Questions and predictions: a nanobody against a LysR-type HTH domain

Target, a LysR-type HTH domain-containing protein from Bacilli: MSLSKLEYFVSVAELSSFTQAAKRHYISQTAISQQIASLEKELSIKLFDRTVNPIKLTEAGAVFYKDVQAMLSQYQNAIKKRSISIKIKIAS
Starting binder, a nanobody: QVQLVETGGGLVQPGGSLRLSCTASGFPVSSYATTWYRQAPGKQRELVAVIYSIDGSTNYTDSVRGRFTISRDNTKNMVYLQMNSLKPEDTAVYYCNVAALNSWGQGTQVTVSS

The two are predicted to dock like this:
């Protein structure tokens, strides 16, 4: 389970599109689709309903999205707070 | 109950401006990406602009880049689309959407006509 797979998952969920999420992350549509399929295999659940257009999250996917979005936001906040603390200490 | 309501549409002359508002209920807009879509008569819905949840970054379809600005007010739980230099080609029903919640607003009509 890599941080990149989770970031790809969030982007596909937010854009309802493998193609647009792939563009956001500067990878091919095939690569992002394979990363999402790998994530689904690791979790033994389907995260997306691919039978509809645009694609959408399954019920399990919506629950996972909420947890992953919160986790990634907290991770970025932690990095940001550490950077601000370092700058304040250097300036004093 | 998750709900999205668009307001601010209307009739405007070419070169004019409008600001659309998307009022969200039942969830914080800071936790989800919000997308504006538009649909002209007889055409498919197309993505116009997105503001992402995690970093608040934005992106736009090429035809509106530099003219439209998406923004978010977490205190009011609202997302805006500022539309400047409007063209007749911008005439459409505009929808806000939170794809991760499978939630759509009812749409607001924007008509650009002399």
């Amino acid at each position: 389970m890599s941080l990149s797979k989770l970031e790809y998952f969030v982007s596909v969920a937010e854009l309802s599109s493998f193609t647009q999420a792939a563009k956001r992350h500067y990878i091919s549509q095939t690569a992002i689709s394979q990363q999402i399929a790998s994530l689904e295999k690791e979790l033994s659940i389907k995260l997306f309903d691919r039978t509809v257009n645009p694609i959408k999250l399954t019920e399990a996917g919506a629950v996972f999205y909420k947890d992953v979005q919160a986790m990634l936001s907290q991770y970025q906040n932690a990095i940001k707070k550490r950077s601000i603390s370092i700058k304040i200490k250097i300036a004093s | 109950q998750v709900q999205l309501v668009e307001t601010g549409g209307g009739l405007v002359q070419p070169g004019g401006s409008l600001r659309l508002s998307c009022t969200a209920s039942g969830f914080p807009v800071s936790s989800y990406a919000t997308t504006w879509y538009r649909q002209a008569p007889g055409k498919q819905r197309e993505l116009v602009a997105v503001i992402y949840s995690i970093d608040g970054s934005t992106n736009y379809t090429d035809s509106v880049r530099g003219r439209f600005t998406i923004s978010r007010d977490n205190t009011k739980n609202m997302v805006y689309l500022q539309m400047n230099s409007l063209k007749p080609e911008d005439t459409a029903v505009y929808y806000c959407n939170v794809a991760a919640l499978n939630s759509w607003g009812q749409g607001t009509q924007v008509t650009v006509s002399s």

What does the binder face? LysR-type proteins are bacterial transcription regulators that hold DNA through a helix-turn-helix domain. On this target, the site combines helix residues (Val10, Ala13, Glu14, Leu15, Arg24, Tyr65, Lys66, Gln69, Leu72, Ser73 and Gln76) with loop residues (Ser16, Lys56 and Leu57). It therefore offers greasy patches beside charged and polar groups. The nanobody meets it with three loops, CDR1, CDR2 and CDR3, and both chains are numbered sequentially.

How should the answers be read? Every structure and every change in binding here is computed by a model that scores predicted interfaces; none is measured. The parent is the best candidate so far, and a candidate's mutations are kept only if it is predicted to beat the parent.

1. With A33K and D55S together, does the binder bind the target more or less avidly? In the parent, CDR1 Ala33 packs against target Glu14, and CDR2 Asp55 forms a salt bridge with target Arg24. Prediction: much less avidly, it seems. The model finds no placement it trusts for either new residue. Serine has no charge to pair with Arg24, which probably hurts, but the lysine may share the blame.

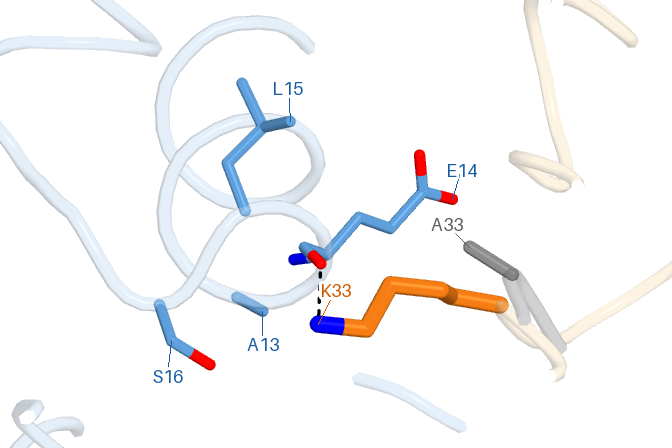
Close-up of A33K, with the old side chain in gray, the new one in orange and target residues Ala13, Glu14, Leu15 and Ser16 in blue. In every panel, a dashed line is a polar contact in that particular model; the discussion ignores those that don't recur across predictions.

2. Would the S31T and I54M variant be a stronger or a weaker candidate for binding the target? CDR1 Ser31 gives a backbone hydrogen bond to target Gln69, while CDR2 Ile54 packs on target Leu72 and Gln76. Prediction: far weaker, it seems. Neither threonine nor methionine receives a dependable position. Both swaps are chemically mild, and the contacts do not show which one does the damage.

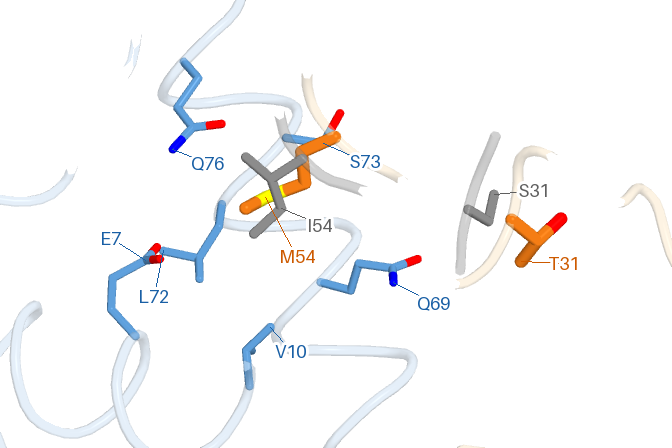
Close-up of S31T and I54M beside target residues Gln69, Leu72 and Gln76.

3. Is the S53G version a better binder than the parent? CDR2 Ser53 hydrogen-bonds to target Glu14 and also rests on target Gln69. Prediction: no, it's a much poorer binder. The modelled interface is no longer reliable. Glycine has no side-chain hydroxyl, so the likely cost is the polar contact with Glu14.

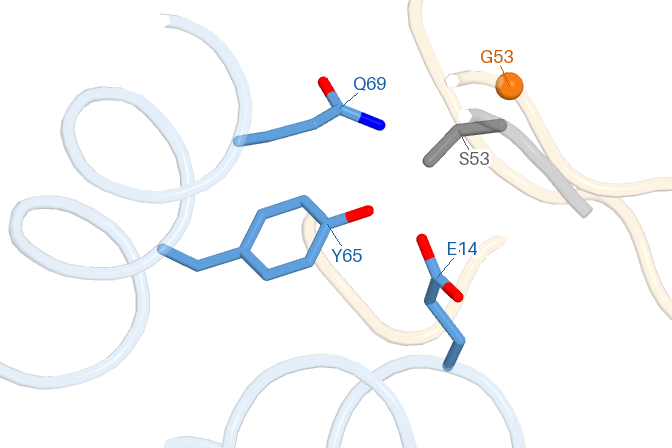
Close-up of S53G, with target residues Glu14, Tyr65 and Gln69.

4. True or false: with S53K, the binder no longer binds the target as well as the parent. The parent is unchanged, so Ser53 still has its hydrogen bond to target Glu14 and its contact with Gln69. Prediction: true, it binds far less well. Lysine gets no convincing pose. Its positive charge might be expected to suit Glu14, so the problem is more likely its length and bulk where a small serine fits.

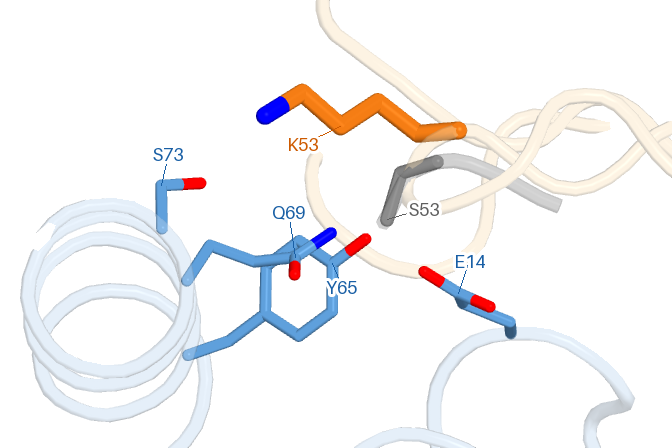
Close-up of S53K, with target residues Glu14, Tyr65, Gln69 and Ser73.

5. Does the I54D and S57N variant lose affinity for the target? Both positions are in CDR2: Ile54 packs on target Leu72 and Gln76, and Ser57 only grazes target Arg24. Prediction: yes, a great deal of affinity is lost. The model cannot place either new residue with confidence. A charged aspartate is a poor match for greasy Leu72, which may be the main fault, though the pair is not separated.

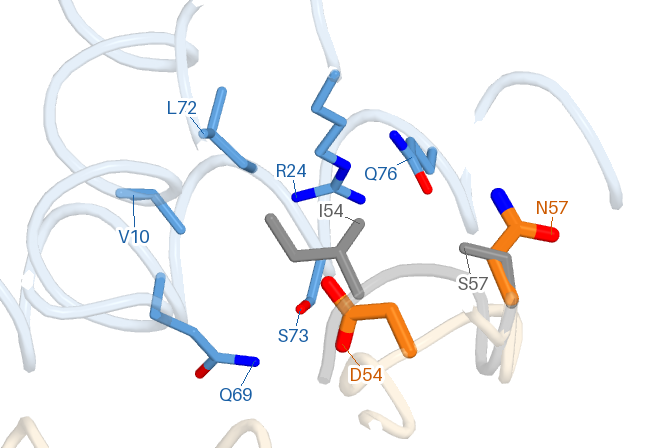
Close-up of I54D and S57N, laid onto the earlier design's pose, with target residues Arg24, Leu72 and Gln76.

6. Would ordering A100P give me a better binder than I have now? Ala100, in CDR3, packs on target Tyr65 alone. Prediction: yes, a better binder. Pro100 still packs on Tyr65 and now also meets target Ala13 and Glu14. The larger nonpolar side chain probably helps by covering more of the surface. A100P joins the parent.

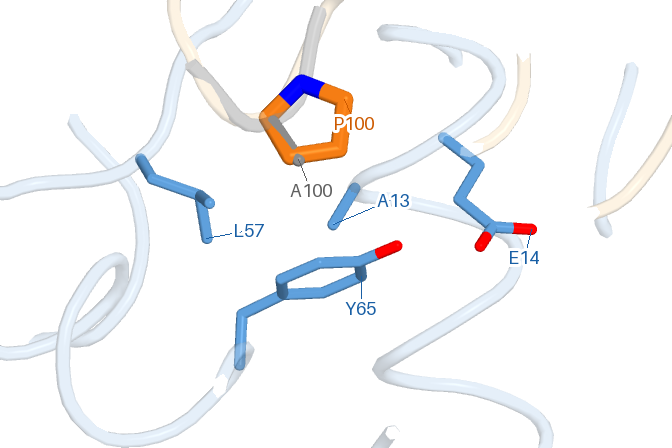
Close-up of A100P, with target residues Ala13, Glu14, Leu57 and Tyr65.

7. After Y32F, does the binder bind the target more or less avidly? CDR1 Tyr32 packs on target Tyr65. Prediction: much less avidly, it seems. Phenylalanine keeps the ring but loses the hydroxyl, and the model no longer commits to a pose. The hydroxyl appears to matter, yet the parent's listed contacts show only packing here, so they do not explain why.

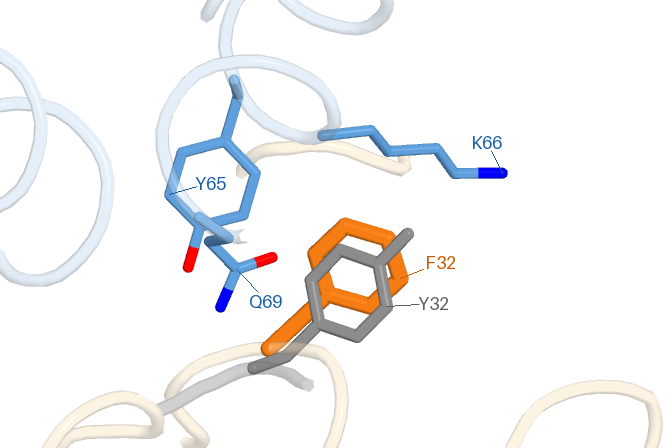
Close-up of Y32F, with target residues Tyr65, Lys66 and Gln69.

8. Would the A33G and I54V variant be a stronger or a weaker candidate for binding the target? Ala33 in CDR1 packs on target Glu14; Ile54 in CDR2 packs on target Leu72 and Gln76. Prediction: stronger, it seems. Gly33 now makes a backbone hydrogen bond to Glu14, and so does the backbone of unchanged Ser53. Val54 keeps Leu72 but gives up Gln76. Smaller side chains may let the loops sit closer to the target, though the two mutations are not tested apart. Both enter the parent, alongside A100P.

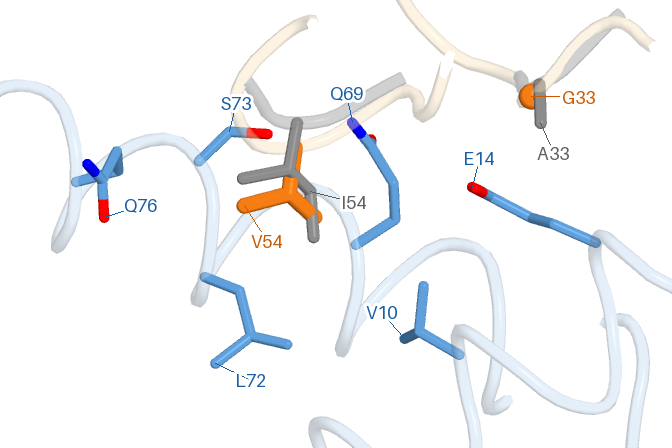
Close-up of A33G and I54V, with target residues Glu14, Leu72 and Gln76.

9. My supervisor wants this checked: is the version with V54G and S57W a better binder than the parent? In CDR2, Val54 packs on target Leu72, and Ser57 makes only marginal contact with target Arg24. Prediction: no, it's a poorer binder. Trp57 packs on target Leu15, Lys23 and Arg24, but Gly54 has no lasting contact and the whole pose shifts. Ser31 and Tyr52 gain hydrogen bonds to target Gln69 and Ser11, and Tyr37 reaches target Pro54; Ser53 loses its packing on Gln69, and Ala99 its packing on Glu14. Losing the nonpolar side chain at 54 may outweigh the tryptophan's new contacts.

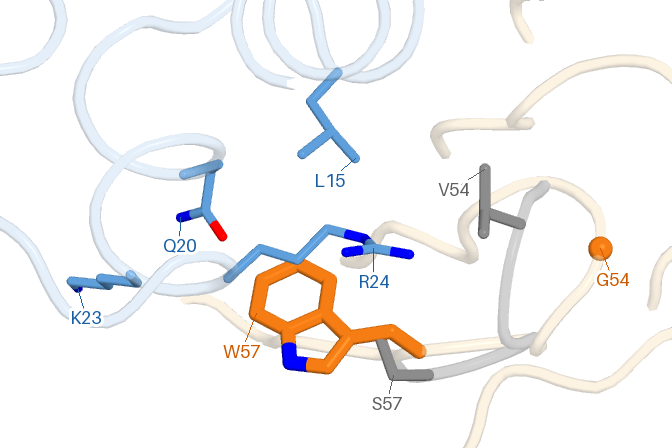
Close-up of V54G and S57W, with the old binder laid onto the new pose and target residues Leu15, Gln20, Lys23 and Arg24.

10. True or false: with S31G, the binder no longer binds the target as well as the parent. In the current parent, CDR1 Ser31 lies only at the edge of target Tyr65 and Gln69. Prediction: false; it binds about as well. Gly31 has the same slight contacts. The serine side chain seems to contribute little here. The parent is kept as it is.

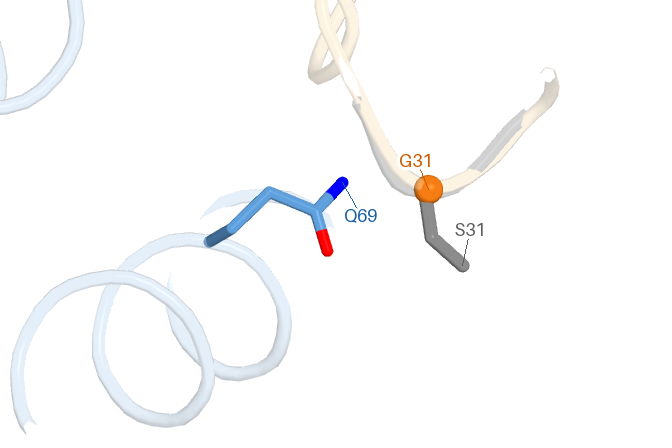
Close-up of S31G, with target residue Gln69.

11. Does the Y32H and S53N variant lose affinity for the target? Tyr32 packs on target Tyr65, while Ser53 hydrogen-bonds to target Glu14 through its backbone and to Glu14 and Gln69 through its side chain. Prediction: yes, a large loss. No trustworthy arrangement emerges for histidine or asparagine. Both differ from the originals in size and polarity, and the result cannot be pinned on one of them.

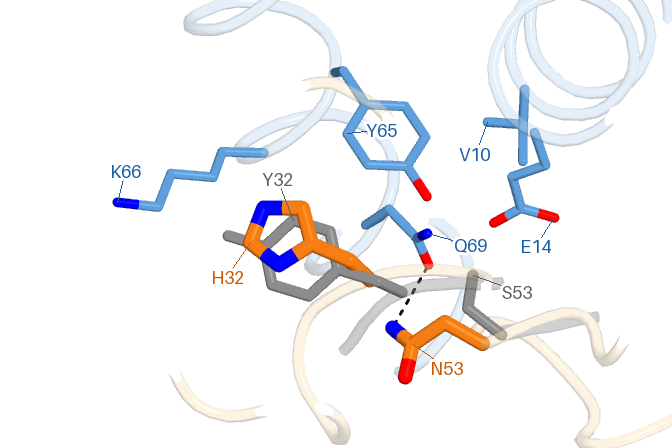
Close-up of Y32H and S53N, with target residues Glu14, Tyr65 and Gln69.

12. Would ordering Y52I give me a better binder than I have now? CDR2 Tyr52 packs on target Leu15 and Arg24. Prediction: no, a much worse binder. Ile52 still packs on both residues, but neighboring Ala99 loses its contact with target Glu14. Isoleucine is nonpolar but lacks an aromatic ring, which may be what this spot rewards.

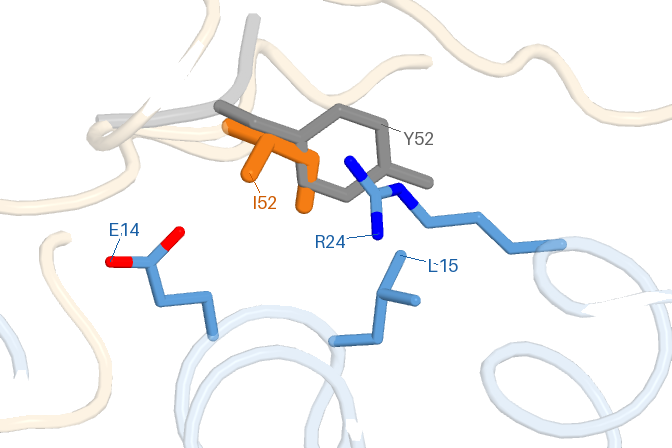
Close-up of Y52I, with target residues Glu14, Leu15 and Arg24.

13. With Y32A and G33R, does the binder bind the target more or less avidly? These CDR1 neighbors divide the work: Tyr32 packs on target Tyr65, and Gly33 gives a backbone hydrogen bond to target Glu14. Prediction: far less avidly, it seems. The model offers no firm pose. Alanine removes the aromatic ring and arginine puts a long side chain where there was none; either could be responsible.

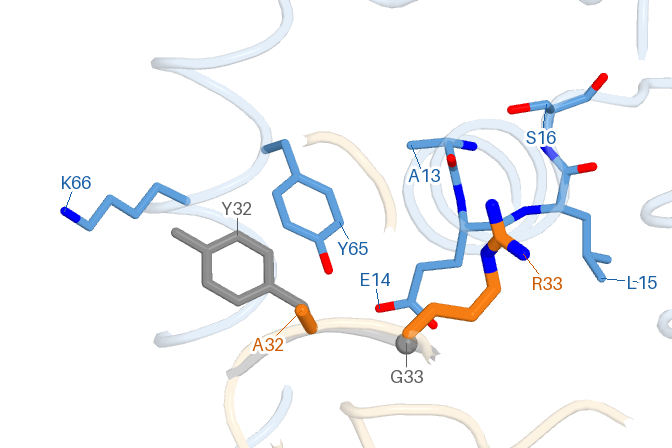
Close-up of Y32A and G33R, laid onto the earlier design's pose, with target residues Glu14 and Tyr65.

14. Would the Y52M variant be a stronger or a weaker candidate for binding the target? Tyr52 in the parent packs on target Leu15 and Arg24. Prediction: weaker, it seems. Met52 keeps both contacts and adds target Ser11 and Glu14, while Val54 gains Gln76. More contacts do not bring a better prediction, which again suggests that the aromatic ring matters.

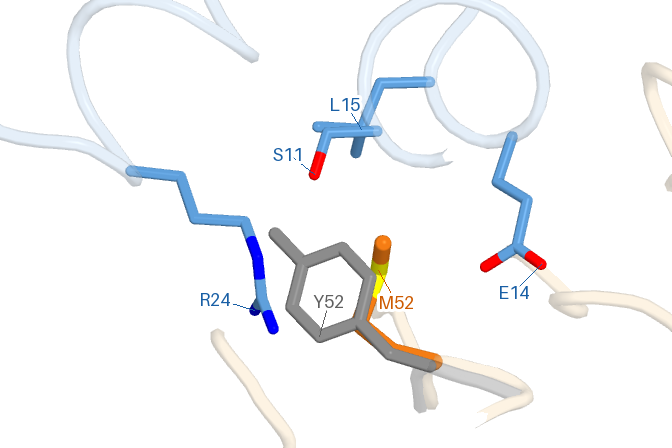
Close-up of Y52M, with target residues Ser11, Glu14, Leu15 and Arg24.

15. Is the P100I version a better binder than the parent? CDR3 Pro100 packs on target Ala13, Glu14 and Tyr65. Prediction: no, it's a much poorer binder. Ile100 holds Ala13 and Tyr65 but not Glu14, and Ala99 also loses Glu14. A bulky nonpolar side chain is evidently not enough; the lost contact with Glu14 is a plausible cause.

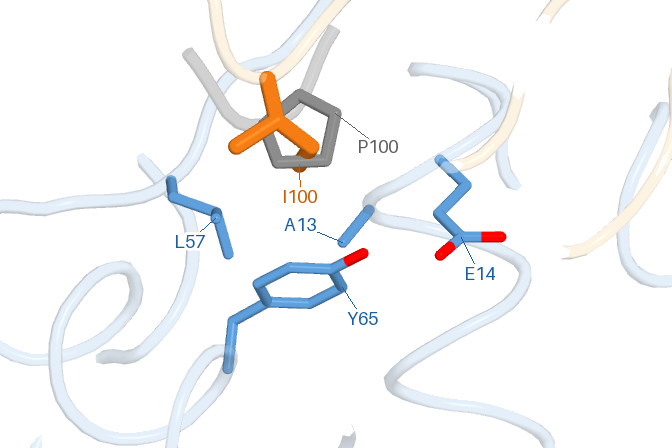
Close-up of P100I, with target residues Ala13, Glu14, Leu57 and Tyr65.

16. True or false: with S53D, the binder no longer binds the target as well as the parent. Ser53 hydrogen-bonds to target Glu14 through both backbone and side chain, and its side chain also bonds to and packs on Gln69. Prediction: true, it binds far less well. Confidence in the pose disappears. Aspartate places a negative charge near the negative Glu14, so repulsion is the likely reason.

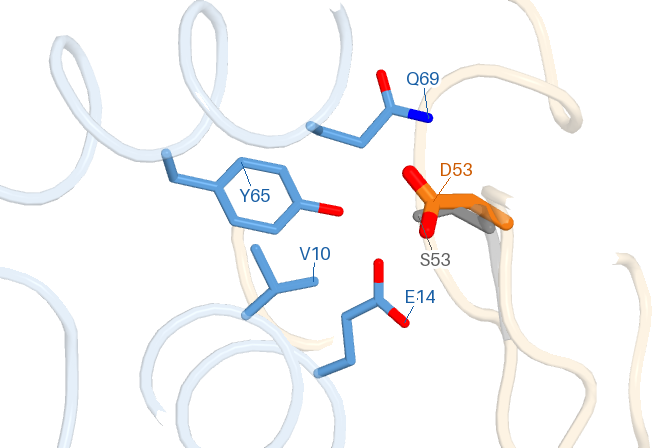
Close-up of S53D, laid onto the earlier design's pose, with target residues Glu14, Tyr65 and Gln69.

17. Does the T35Y variant lose affinity for the target? Thr35, at the end of CDR1, has only a faint contact with target Glu14. Prediction: yes, affinity drops sharply. Tyr35 has no pose the model can support. Tyrosine is much larger than threonine, and there may be no room for it.

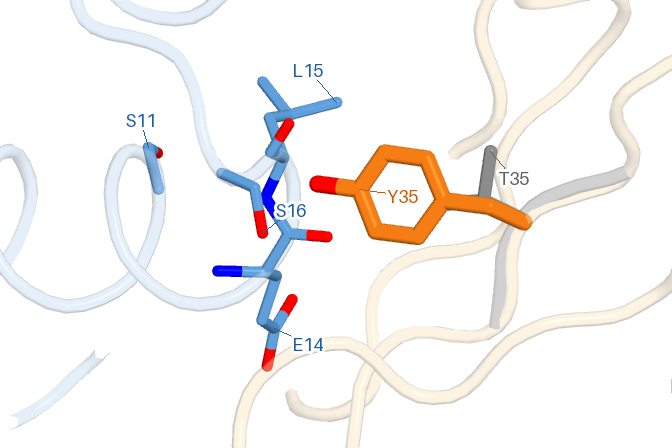
Close-up of T35Y, laid onto the earlier design's pose, with target residues Ser11, Glu14, Leu15 and Ser16.

18. Would ordering Y52F with A99P give me a better binder than I have now? Tyr52 packs on target Leu15 and Arg24, and CDR3 Ala99 packs on target Glu14. Prediction: no, a roughly equivalent binder. Phe52 and Pro99 keep those same contacts. Phenylalanine retains the ring without the hydroxyl, so the ring is probably the part that counts at 52, although the paired change leaves some doubt.

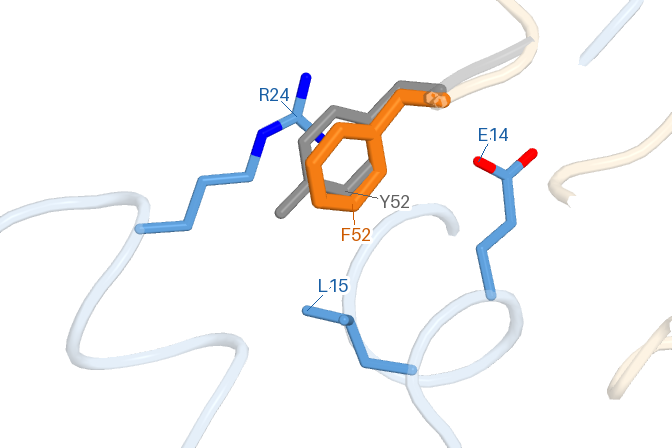
Close-up of Y52F, with target residues Glu14, Leu15 and Arg24.

Which candidate finishes best? It is the parent carrying A33G, I54V and A100P, predicted to bind far better than the starting design, with moderate confidence in its interface.

Final binder: QVQLVETGGGLVQPGGSLRLSCTASGFPVSSYGTTWYRQAPGKQRELVAVIYSVDGSTNYTDSVRGRFTISRDNTKNMVYLQMNSLKPEDTAVYYCNVAPLNSWGQGTQVTVSS

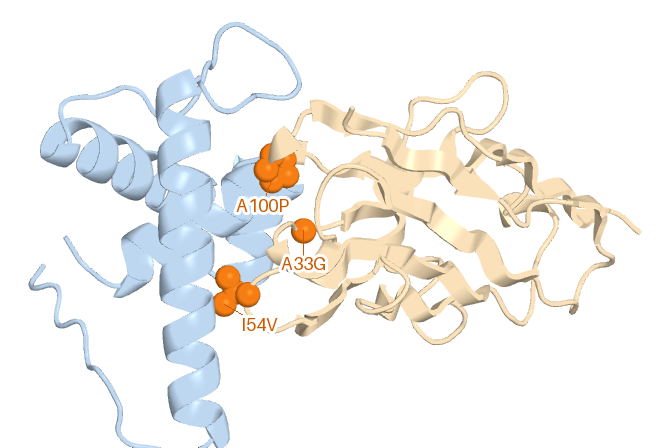
The whole final complex, with the target in pale blue, the binder in pale orange and the side chains that differ from the start as orange spheres.

What does this target want from a binder? The predictions favor a compact CDR1 and CDR2 around Glu14. Position 53 wants serine: glycine, lysine and aspartate each fail there alone. Position 33 does best with glycine, whose backbone bonds to Glu14, though its benefit is not separated from that of I54V; long, positively charged side chains there fail, but only in company with other mutations.

Aromatic side chains carry two more positions. Position 32 wants tyrosine against Tyr65, since even phenylalanine fails. Position 52 wants a ring over Leu15 and Arg24; isoleucine and methionine are both predicted to be worse, while phenylalanine looks acceptable beside A99P.

Position 100 favors proline, touching Ala13, Glu14 and Tyr65, over alanine or isoleucine. Position 54 suits a branched nonpolar side chain facing Leu72, and aspartate or glycine there appears in weaker pairs. Asp55 is worth keeping for its salt bridge with Arg24, although its loss is tested only alongside A33K. Position 31 tolerates glycine. What to avoid is extra bulk at 35, added charge at 53, and the assumption that more contacts mean better binding.